# Antibody variants against 6-pyruvoyl tetrahydrobiopterin synthase

The target was 6-pyruvoyl tetrahydrobiopterin synthase from Ditrysia.

Target sequence: MSSLPIVSIIRRETFSSAHRLHSPFLSDEENKKVYGKCNNPNGHGHNYVVLVTVKGPVDPQTGMVMNITDLKKYIKTAILEPLDHKNLDNDVPYFKTMASTTENVAIYVWDQLQRIMEKPQLLHEVKILETEKNHVVYRGGNTYSRKKPDSSCHRSHVSHEVSSDSD

Starting Fv, numbered sequentially along each chain: VH: QITLKESGPTLVKPTQTLTLTCTFSGFSLTRGLIAVSWIRQPPGKALEWLASILGLDIKSNNPSLKSRLTVTKDTSKNQVVLTMTNMDPVDTATYYCARADLLFEPSLAFDVWGQGTLVTVSS VL: DIQMTQSPSSLSTSVGDRVTITCRASQGINYFLAWYQQKPGKAPKLLIYAASNLHSGVASRFSGSGSGTDFTFTISSLQPEDVATYFCQQGNGLHLTFGQGTKLEIK

Computed backbone of the complex, before any changes:
Amino acid sequence: MSSLPIVSIIRRETFSSAHRLHSPFLSDEENKKVYGKCNNPNGHGHNYVVLVTVKGPVDPQTGMVMNITDLKKYIKTAILEPLDHKNLDNDVPYFKTMASTTENVAIYVWDQLQRIMEKPQLLHEVKILETEKNHVVYRGGNTYSRKKPDSSCHRSHVSHEVSSDSD
Amino acid sequence: QITLKESGPTLVKPTQTLTLTCTFSGFSLTRGLIAVSWIRQPPGKALEWLASILGLDIKSNNPSLKSRLTVTKDTSKNQVVLTMTNMDPVDTATYYCARADLLFEPSLAFDVWGQGTLVTVSS
Amino acid sequence: DIQMTQSPSSLSTSVGDRVTITCRASQGINYFLAWYQQKPGKAPKLLIYAASNLHSGVASRFSGSGSGTDFTFTISSLQPEDVATYFCQQGNGLHLTFGQGTKLEIK
Repeated sequence: MSSLPIVSIIRRETFSSAHRLHSPFLSDEENKKVYGKCNNPNGHGHNYVVLVTVKGPVDPQTGMVMNITDLKKYIKTAILEPLDHKNLDNDVPYFKTMASTTENVAIYVWDQLQRIMEKPQLLHEVKILETEKNHVVYRGGNTYSRKKPDSSCHRSHVSHEVSSDSD
Repeated sequence: QITLKESGPTLVKPTQTLTLTCTFSGFSLTRGLIAVSWIRQPPGKALEWLASILGLDIKSNNPSLKSRLTVTKDTSKNQVVLTMTNMDPVDTATYYCARADLLFEPSLAFDVWGQGTLVTVSS
Repeated sequence: DIQMTQSPSSLSTSVGDRVTITCRASQGINYFLAWYQQKPGKAPKLLIYAASNLHSGVASRFSGSGSGTDFTFTISSLQPEDVATYFCQQGNGLHLTFGQGTKLEIK
């Protein structure tokens, strides 16, 4: 019988993206009401902070949950390369049919990491800071029937932490 | 048009090392979310994944074969190379290379396959 | 490794019939599942990705559903050209596994 200590590793990275909050499922009037200033057709940008948490047993031979060099590669591949210095809506096919809310960015990042990690079960949390005040947390877990079309509205609630700007 | 083609020896003796080359066109393996994978199929049996490589050298080998497998790429030649050591008659199979583009196909699914090459490991 | 179990292993049915093939994962794979068709001597052809999305150029009689561990592939009205072996494949991570296949024949 052995019981290995469980430890979390967190890596912080930053990326900059432009976007417009616009849902293809809402009228132009509804979009303006829902998103306000963020619906401006010319778009706007954020300097996002992403915190990726992996959690698991410490390997007694290596002393690691995961090699940090591998975590860095995963983040570069799944997050930085597709999103940094990009327009989310125009350059990322995922967001051509989905509003690029911070919640949907967190889900996108989670799904991309899940696909490329050697041990996807170690992924514990994605936290995205859209601004100093606006944070979103996603831990996966919502698996209730995925029968919705790719262009469907994202009305499902996910675990997250959001701070509003005072506009 | 996206294509992939496998090349290499079709007959290998037991204990020898197999080297297969996947030459592709219509895409570049410099993007991080494009994967090229090697998959084999013994005659009359199920497909078995061998190894994958992505644009930023994220690599994964089948754990049951990991010490025998090396996958590398040459992006200037649009090639991915599989090396498999210590070949045995049980390794007789058709070897495929295949592409997945995670940015356009959000699940890891292979939308383009090579025609495959039969590799026989003779007694 | 995530094991993929298909049922049935073979199936013989008539043109026009509805065909259902199931695939079960040994642990949760979210929606990261693909279905392939393979004819003798040919490479697999992608039919369904992300459990339920029809790949470009694939006939609408093919469909998929499910998430988590239990997945279903359906041919709504079997055609003669659908005689093939069908495989599921999980893509939850880089460690990919395929089902053993379902050989579909017309009686």

All structures and binding outcomes here were computed, and none was measured experimentally.

## 1. Heavy-chain F104Q

The binder received heavy-chain F104Q, and the predicted outcome was improved binding. In CDR-H3, both phenylalanine and glutamine rested against target P93, so that contact did not require an aromatic ring. Elsewhere, heavy-chain L54 left target I116. These contacts did not explain the gain, but the mutant became the current lead.

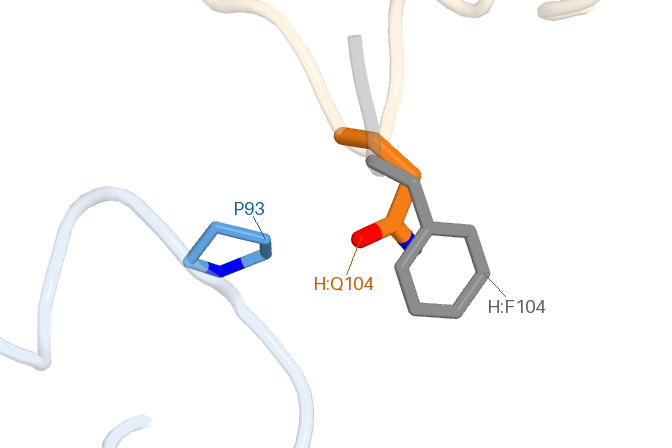
Heavy-chain F104Q beside target P93, with the old side chain gray, the new one orange and the target blue. Only one of the repeated predictions is pictured each time, with dashes for its possible hydrogen bonds; the discussion ignores those that don't recur across predictions.

## 2. Light-chain S52K

Light-chain S52K was compared with the current lead, and its modelled binding was judged about equivalent. The CDR-L2 serine had hydrogen-bonded to the backbone of target R146, whereas lysine found no lasting partner. The pose shifted and heavy-chain L54 regained target I116, perhaps offsetting the loss. The edit was not kept.

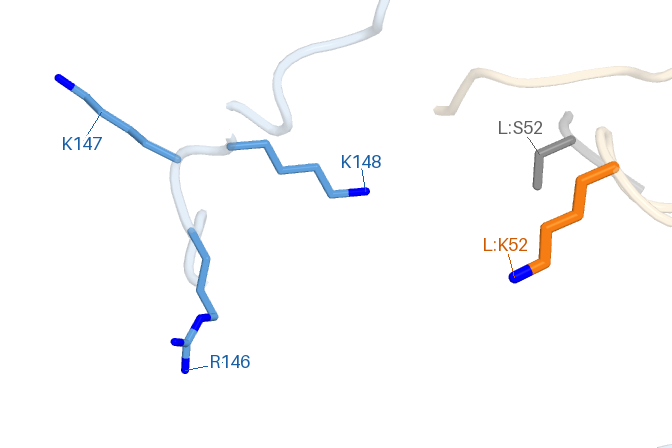
Light-chain S52K near target R146, K147 and K148.

## 3. Heavy-chain L102R/light-chain L94N

Predicted binding after heavy-chain L102R/light-chain L94N was far weaker. Heavy-chain L102 had held target R115 through packing and a backbone hydrogen bond, while light-chain L94 lay against target I116. No reliable pose emerged. Arginine may have repelled target R115, and asparagine may have suited the nonpolar contact poorly, but their effects could not be separated. Both were dropped.

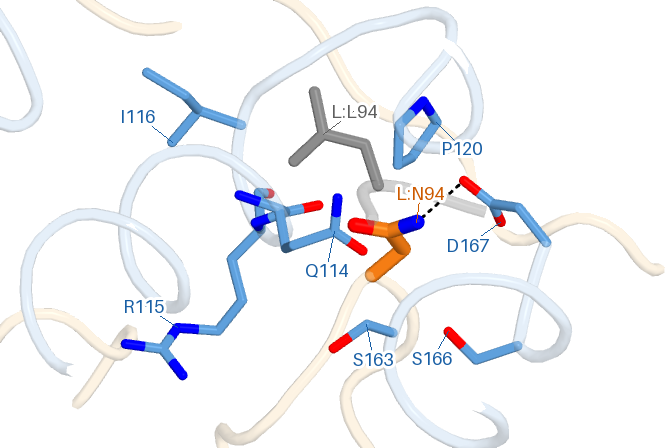
Light-chain L94N with target residues including Q114, R115, I116 and P120.

## 4. Heavy-chain I58F

Heavy-chain I58F meant a large predicted impairment of binding. The CDR-H2 isoleucine had nestled against K73, Y74 and T77 on a target helix. The mutant could not be placed with confidence, so crowding by the larger, rigid ring was only a possible explanation. Isoleucine stayed.

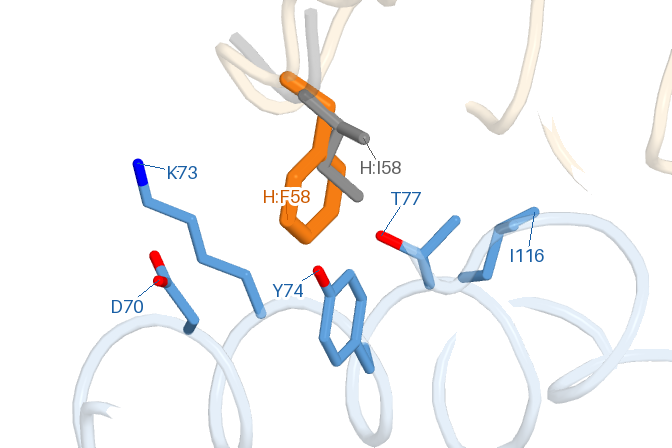
Heavy-chain I58F laid onto the earlier design's pose, near target K73, Y74, T77 and I116.

## 5. Heavy-chain L33T

Heavy-chain L33T was expected to leave affinity roughly intact. In CDR-H1, leucine had touched target T77 and P82. In a shifted pose, threonine kept P82 and made a backbone hydrogen bond to target E81, while both it and heavy-chain I58 lacked contact with T77. The exchanges apparently balanced, and the current lead stood.

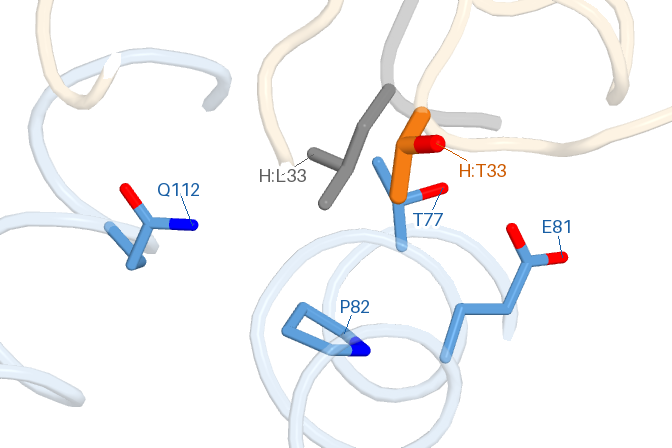
Heavy-chain L33T among target T77, E81, P82 and Q112.

## 6. Heavy-chain I58V

With heavy-chain I58V, computed binding went down. Valine kept isoleucine's branching but was one carbon smaller, and no dependable pose showed it reaching target K73, Y74 and T77. Together with the phenylalanine result, this suggested that the site required a particular size and shape as well as hydrophobicity. The edit was discarded.

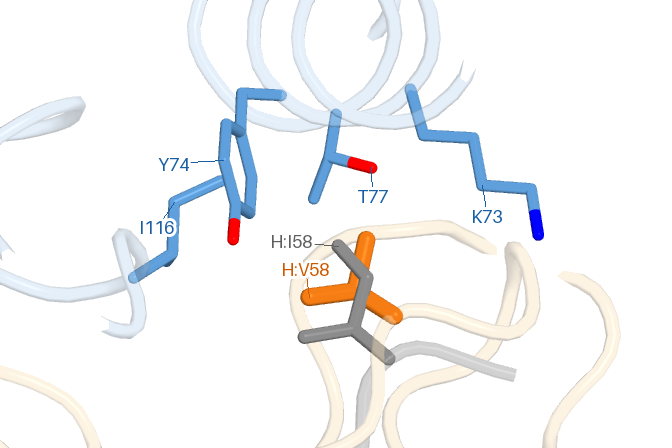
Heavy-chain I58V near target K73, Y74, T77 and I116.

## 7. Light-chain Y31F

The edit light-chain Y31F was made, and the predicted result was a decline in binding. The CDR-L1 tyrosine had hydrogen-bonded to target D111 and leaned against both D111 and R146. Phenylalanine lacked the hydroxyl, so losing that bond was a plausible cause, although the mutant's pose was uncertain. Tyrosine was retained.

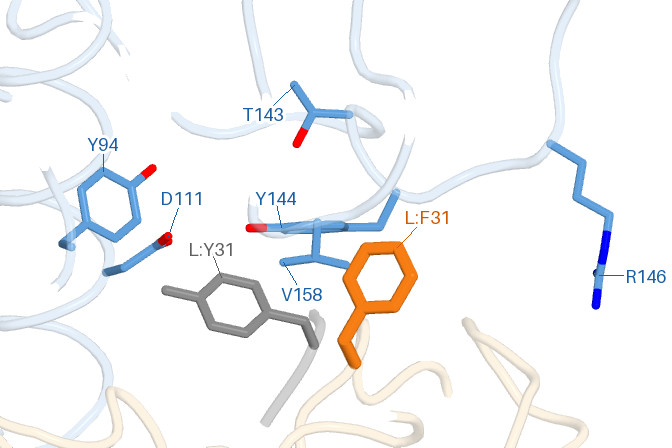
Light-chain Y31F with target residues including D111, T143, Y144 and R146.

## 8. Heavy-chain L33F

Set against the current lead, heavy-chain L33F was judged about equal in predicted binding. The ring met target E81 in place of leucine's partners, T77 and P82. As the pose moved, heavy-chain L54 reached target I116, and heavy-chain S107 and light-chain L94 gained backbone hydrogen bonds to target R115. The added contacts brought no clear advantage, and leucine stayed.

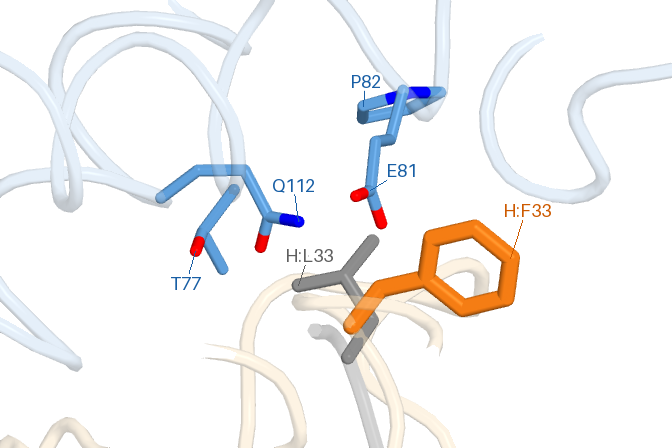
Heavy-chain L33F among target T77, E81, P82 and Q112.

## 9. Light-chain L94D

Modelled binding after light-chain L94D was much weaker. The CDR-L3 leucine had covered target I116, and the aspartate mutant yielded no trustworthy pose. A charged group pays a high price for shedding water against a nonpolar surface, which may explain the loss and was consistent with the earlier mutant containing asparagine here. The edit was rejected.

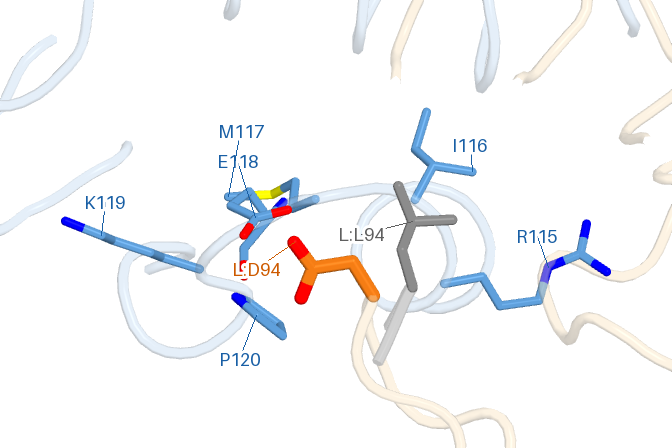
Light-chain L94D laid onto the earlier design's pose, near target R115, I116 and E118.

## 10. Light-chain S52K/H95S

For light-chain S52K/H95S, the prediction was impaired binding. Serine had bonded to the backbone of target R146, and the CDR-L3 histidine had both touched and hydrogen-bonded to target E118. The mutant's placement was unresolved. Because S52K alone had been roughly neutral, suspicion fell on H95S, though a joint effect remained possible. Neither edit was kept.

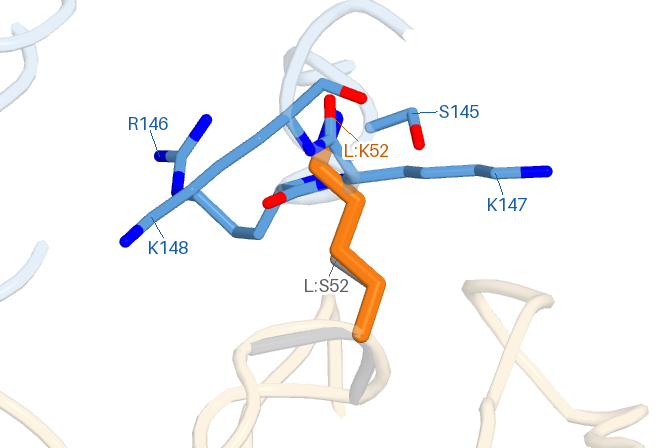
Light-chain S52K laid onto the earlier design's pose, beside target S145, R146, K147 and K148.

## 11. Light-chain N92L

Light-chain N92L was expected to raise affinity. The CDR-L3 asparagine had only grazed target Q114, whereas leucine settled against Q114 and P120, probably because its hydrocarbon side chain suited the proline ring and glutamine's methylene groups. The pose shifted, with heavy-chain L54 regaining target I116 and heavy-chain L103 leaving target P82. This mutant, still carrying heavy-chain F104Q, became the current lead.

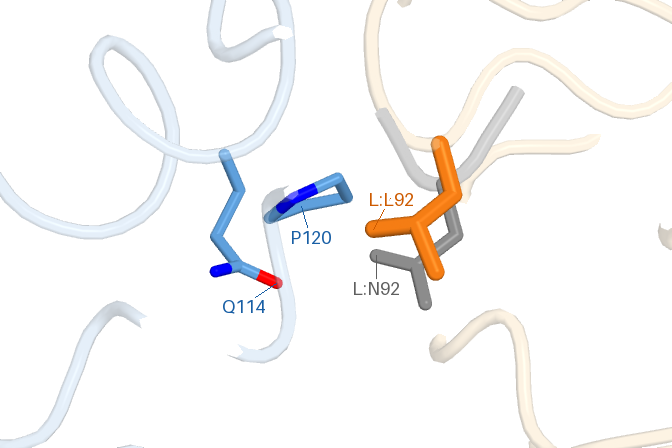
Light-chain N92L beside target Q114 and P120.

## 12. Heavy-chain L103Y/light-chain F32Q

With heavy-chain L103Y/light-chain F32Q, predicted binding went up sharply. Heavy-chain position 103 traded packing against target P93 for a hydrogen bond to target E81, a natural partner for a hydroxyl. Light-chain position 32 had contacted target D111, Q114 and R115, and kept only R115.

The pose also moved. Heavy-chain L33 and the backbone of heavy-chain L102 engaged target Q112, and heavy-chain I58 reached target I116. Hydrogen bonds from heavy-chain G32 to target E81 and light-chain Y31 to target D111 disappeared, as did light-chain L92's packing against target Q114. Neither edit could be credited alone, and both entered the current lead.

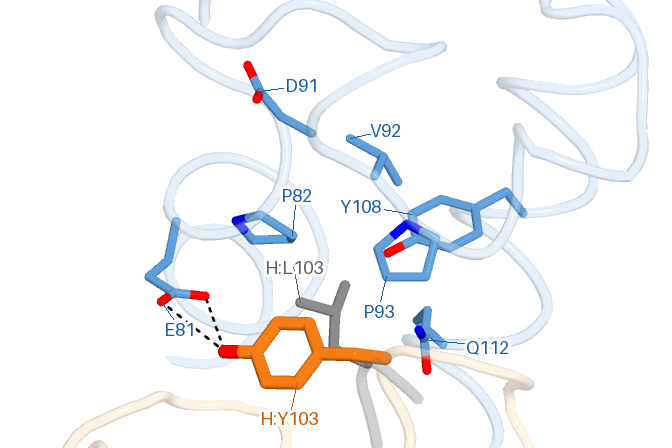
Heavy-chain L103Y with target residues including E81, P82, P93 and Q112.

## 13. Heavy-chain L102S/Y103W

Heavy-chain L102S/Y103W was introduced, and the computed outcome was a steep decline in binding. Serine preserved leucine's contacts and added hydrogen bonds to target Q112 and R115. Tryptophan lay against target P82 and P93 but gave up tyrosine's bond to E81. Among other changes, light-chain L92 lost its backbone bond to target R115. The losses may have outweighed the new bonds, but neither edit was tested alone. Both were dropped.

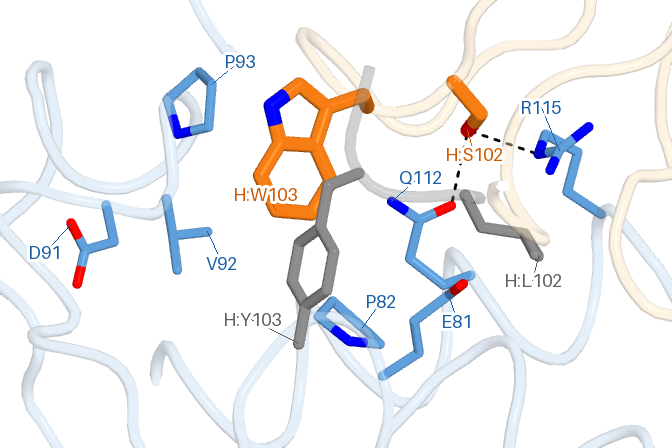
Heavy-chain L102S/Y103W near target E81, P82, P93, Q112 and R115.

## 14. Heavy-chain P106W

Heavy-chain P106W was weighed against the current lead, and its predicted binding was judged far worse. Proline had fitted against target Y94, D111 and Q112. Tryptophan kept Y94 and the backbone bond to target R115, but exchanged D111 and Q112 for R146. Meanwhile, heavy-chain E105 lost its salt bridge to target R146. Added bulk or lost rigidity may have disturbed CDR-H3, and proline stayed.

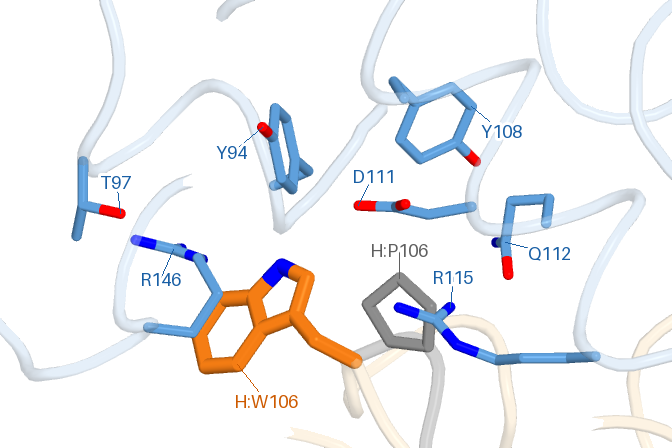
Heavy-chain P106W among target Y94, D111, Q112, R115 and R146.

## 15. Heavy-chain L54M

Binding after heavy-chain L54M was predicted to be weaker. Both side chains touched target I116 from CDR-H2. Light-chain N30 lost target T143, while gains included light-chain Y31's hydrogen bond to target D111. The contacts offered no clear reason for the decline, and the edit was not kept.

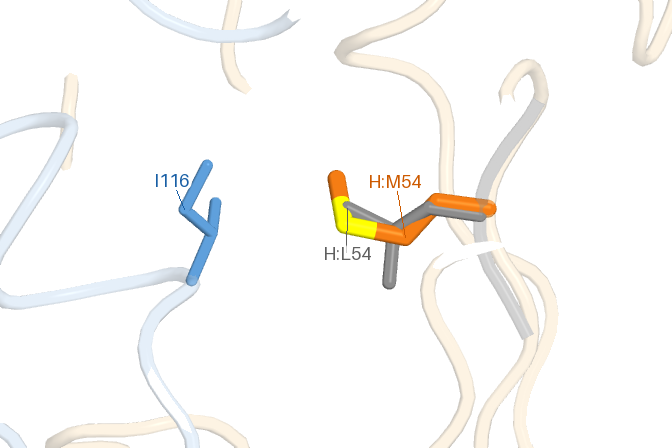
Heavy-chain L54M beside target I116.

## The resulting design and what the predictions favored

The best design overall was mutant 12, carrying heavy-chain L103Y/F104Q and light-chain F32Q/N92L. Its predicted binding was far better than the start's, and its interface was modelled with confidence.

Final sequence: VH: QITLKESGPTLVKPTQTLTLTCTFSGFSLTRGLIAVSWIRQPPGKALEWLASILGLDIKSNNPSLKSRLTVTKDTSKNQVVLTMTNMDPVDTATYYCARADLYQEPSLAFDVWGQGTLVTVSS VL: DIQMTQSPSSLSTSVGDRVTITCRASQGINYQLAWYQQKPGKAPKLLIYAASNLHSGVASRFSGSGSGTDFTFTISSLQPEDVATYFCQQGLGLHLTFGQGTKLEIK

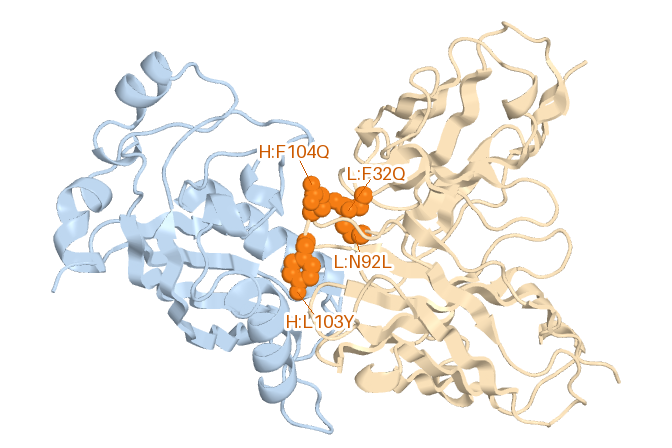
The final complex, with the target pale blue, the binder pale orange and side chains that differ from the start as orange spheres.

The predictions favored closely fitting aliphatic side chains against the target's helices: isoleucine at heavy-chain 58 against target K73, Y74 and T77, and leucines at heavy-chain 54 and light-chain 94 against target I116. Leucine also outperformed asparagine at light-chain 92. Compact heavy-chain P106 suited target Y94, D111 and Q112, while backbone hydrogen bonds from both chains held target R115.

Around this core, the favored design paired heavy-chain Y103 with target E81, heavy-chain E105 with target R146, and light-chain H95 with target E118. Glutamine was preferred at heavy-chain 104 and, alongside heavy-chain Y103, at light-chain 32. Tyrosine beat phenylalanine at light-chain 31, although its bond to target D111 was absent from the final pose. Heavy-chain 33 tolerated both threonine and phenylalanine.

The predictions argued against resizing heavy-chain I58, putting methionine at heavy-chain 54 or tryptophan at heavy-chain 106, and placing a negative charge at light-chain 94. They also disfavored the paired edits that replaced heavy-chain L102 or light-chain H95, even where new hydrogen bonds appeared.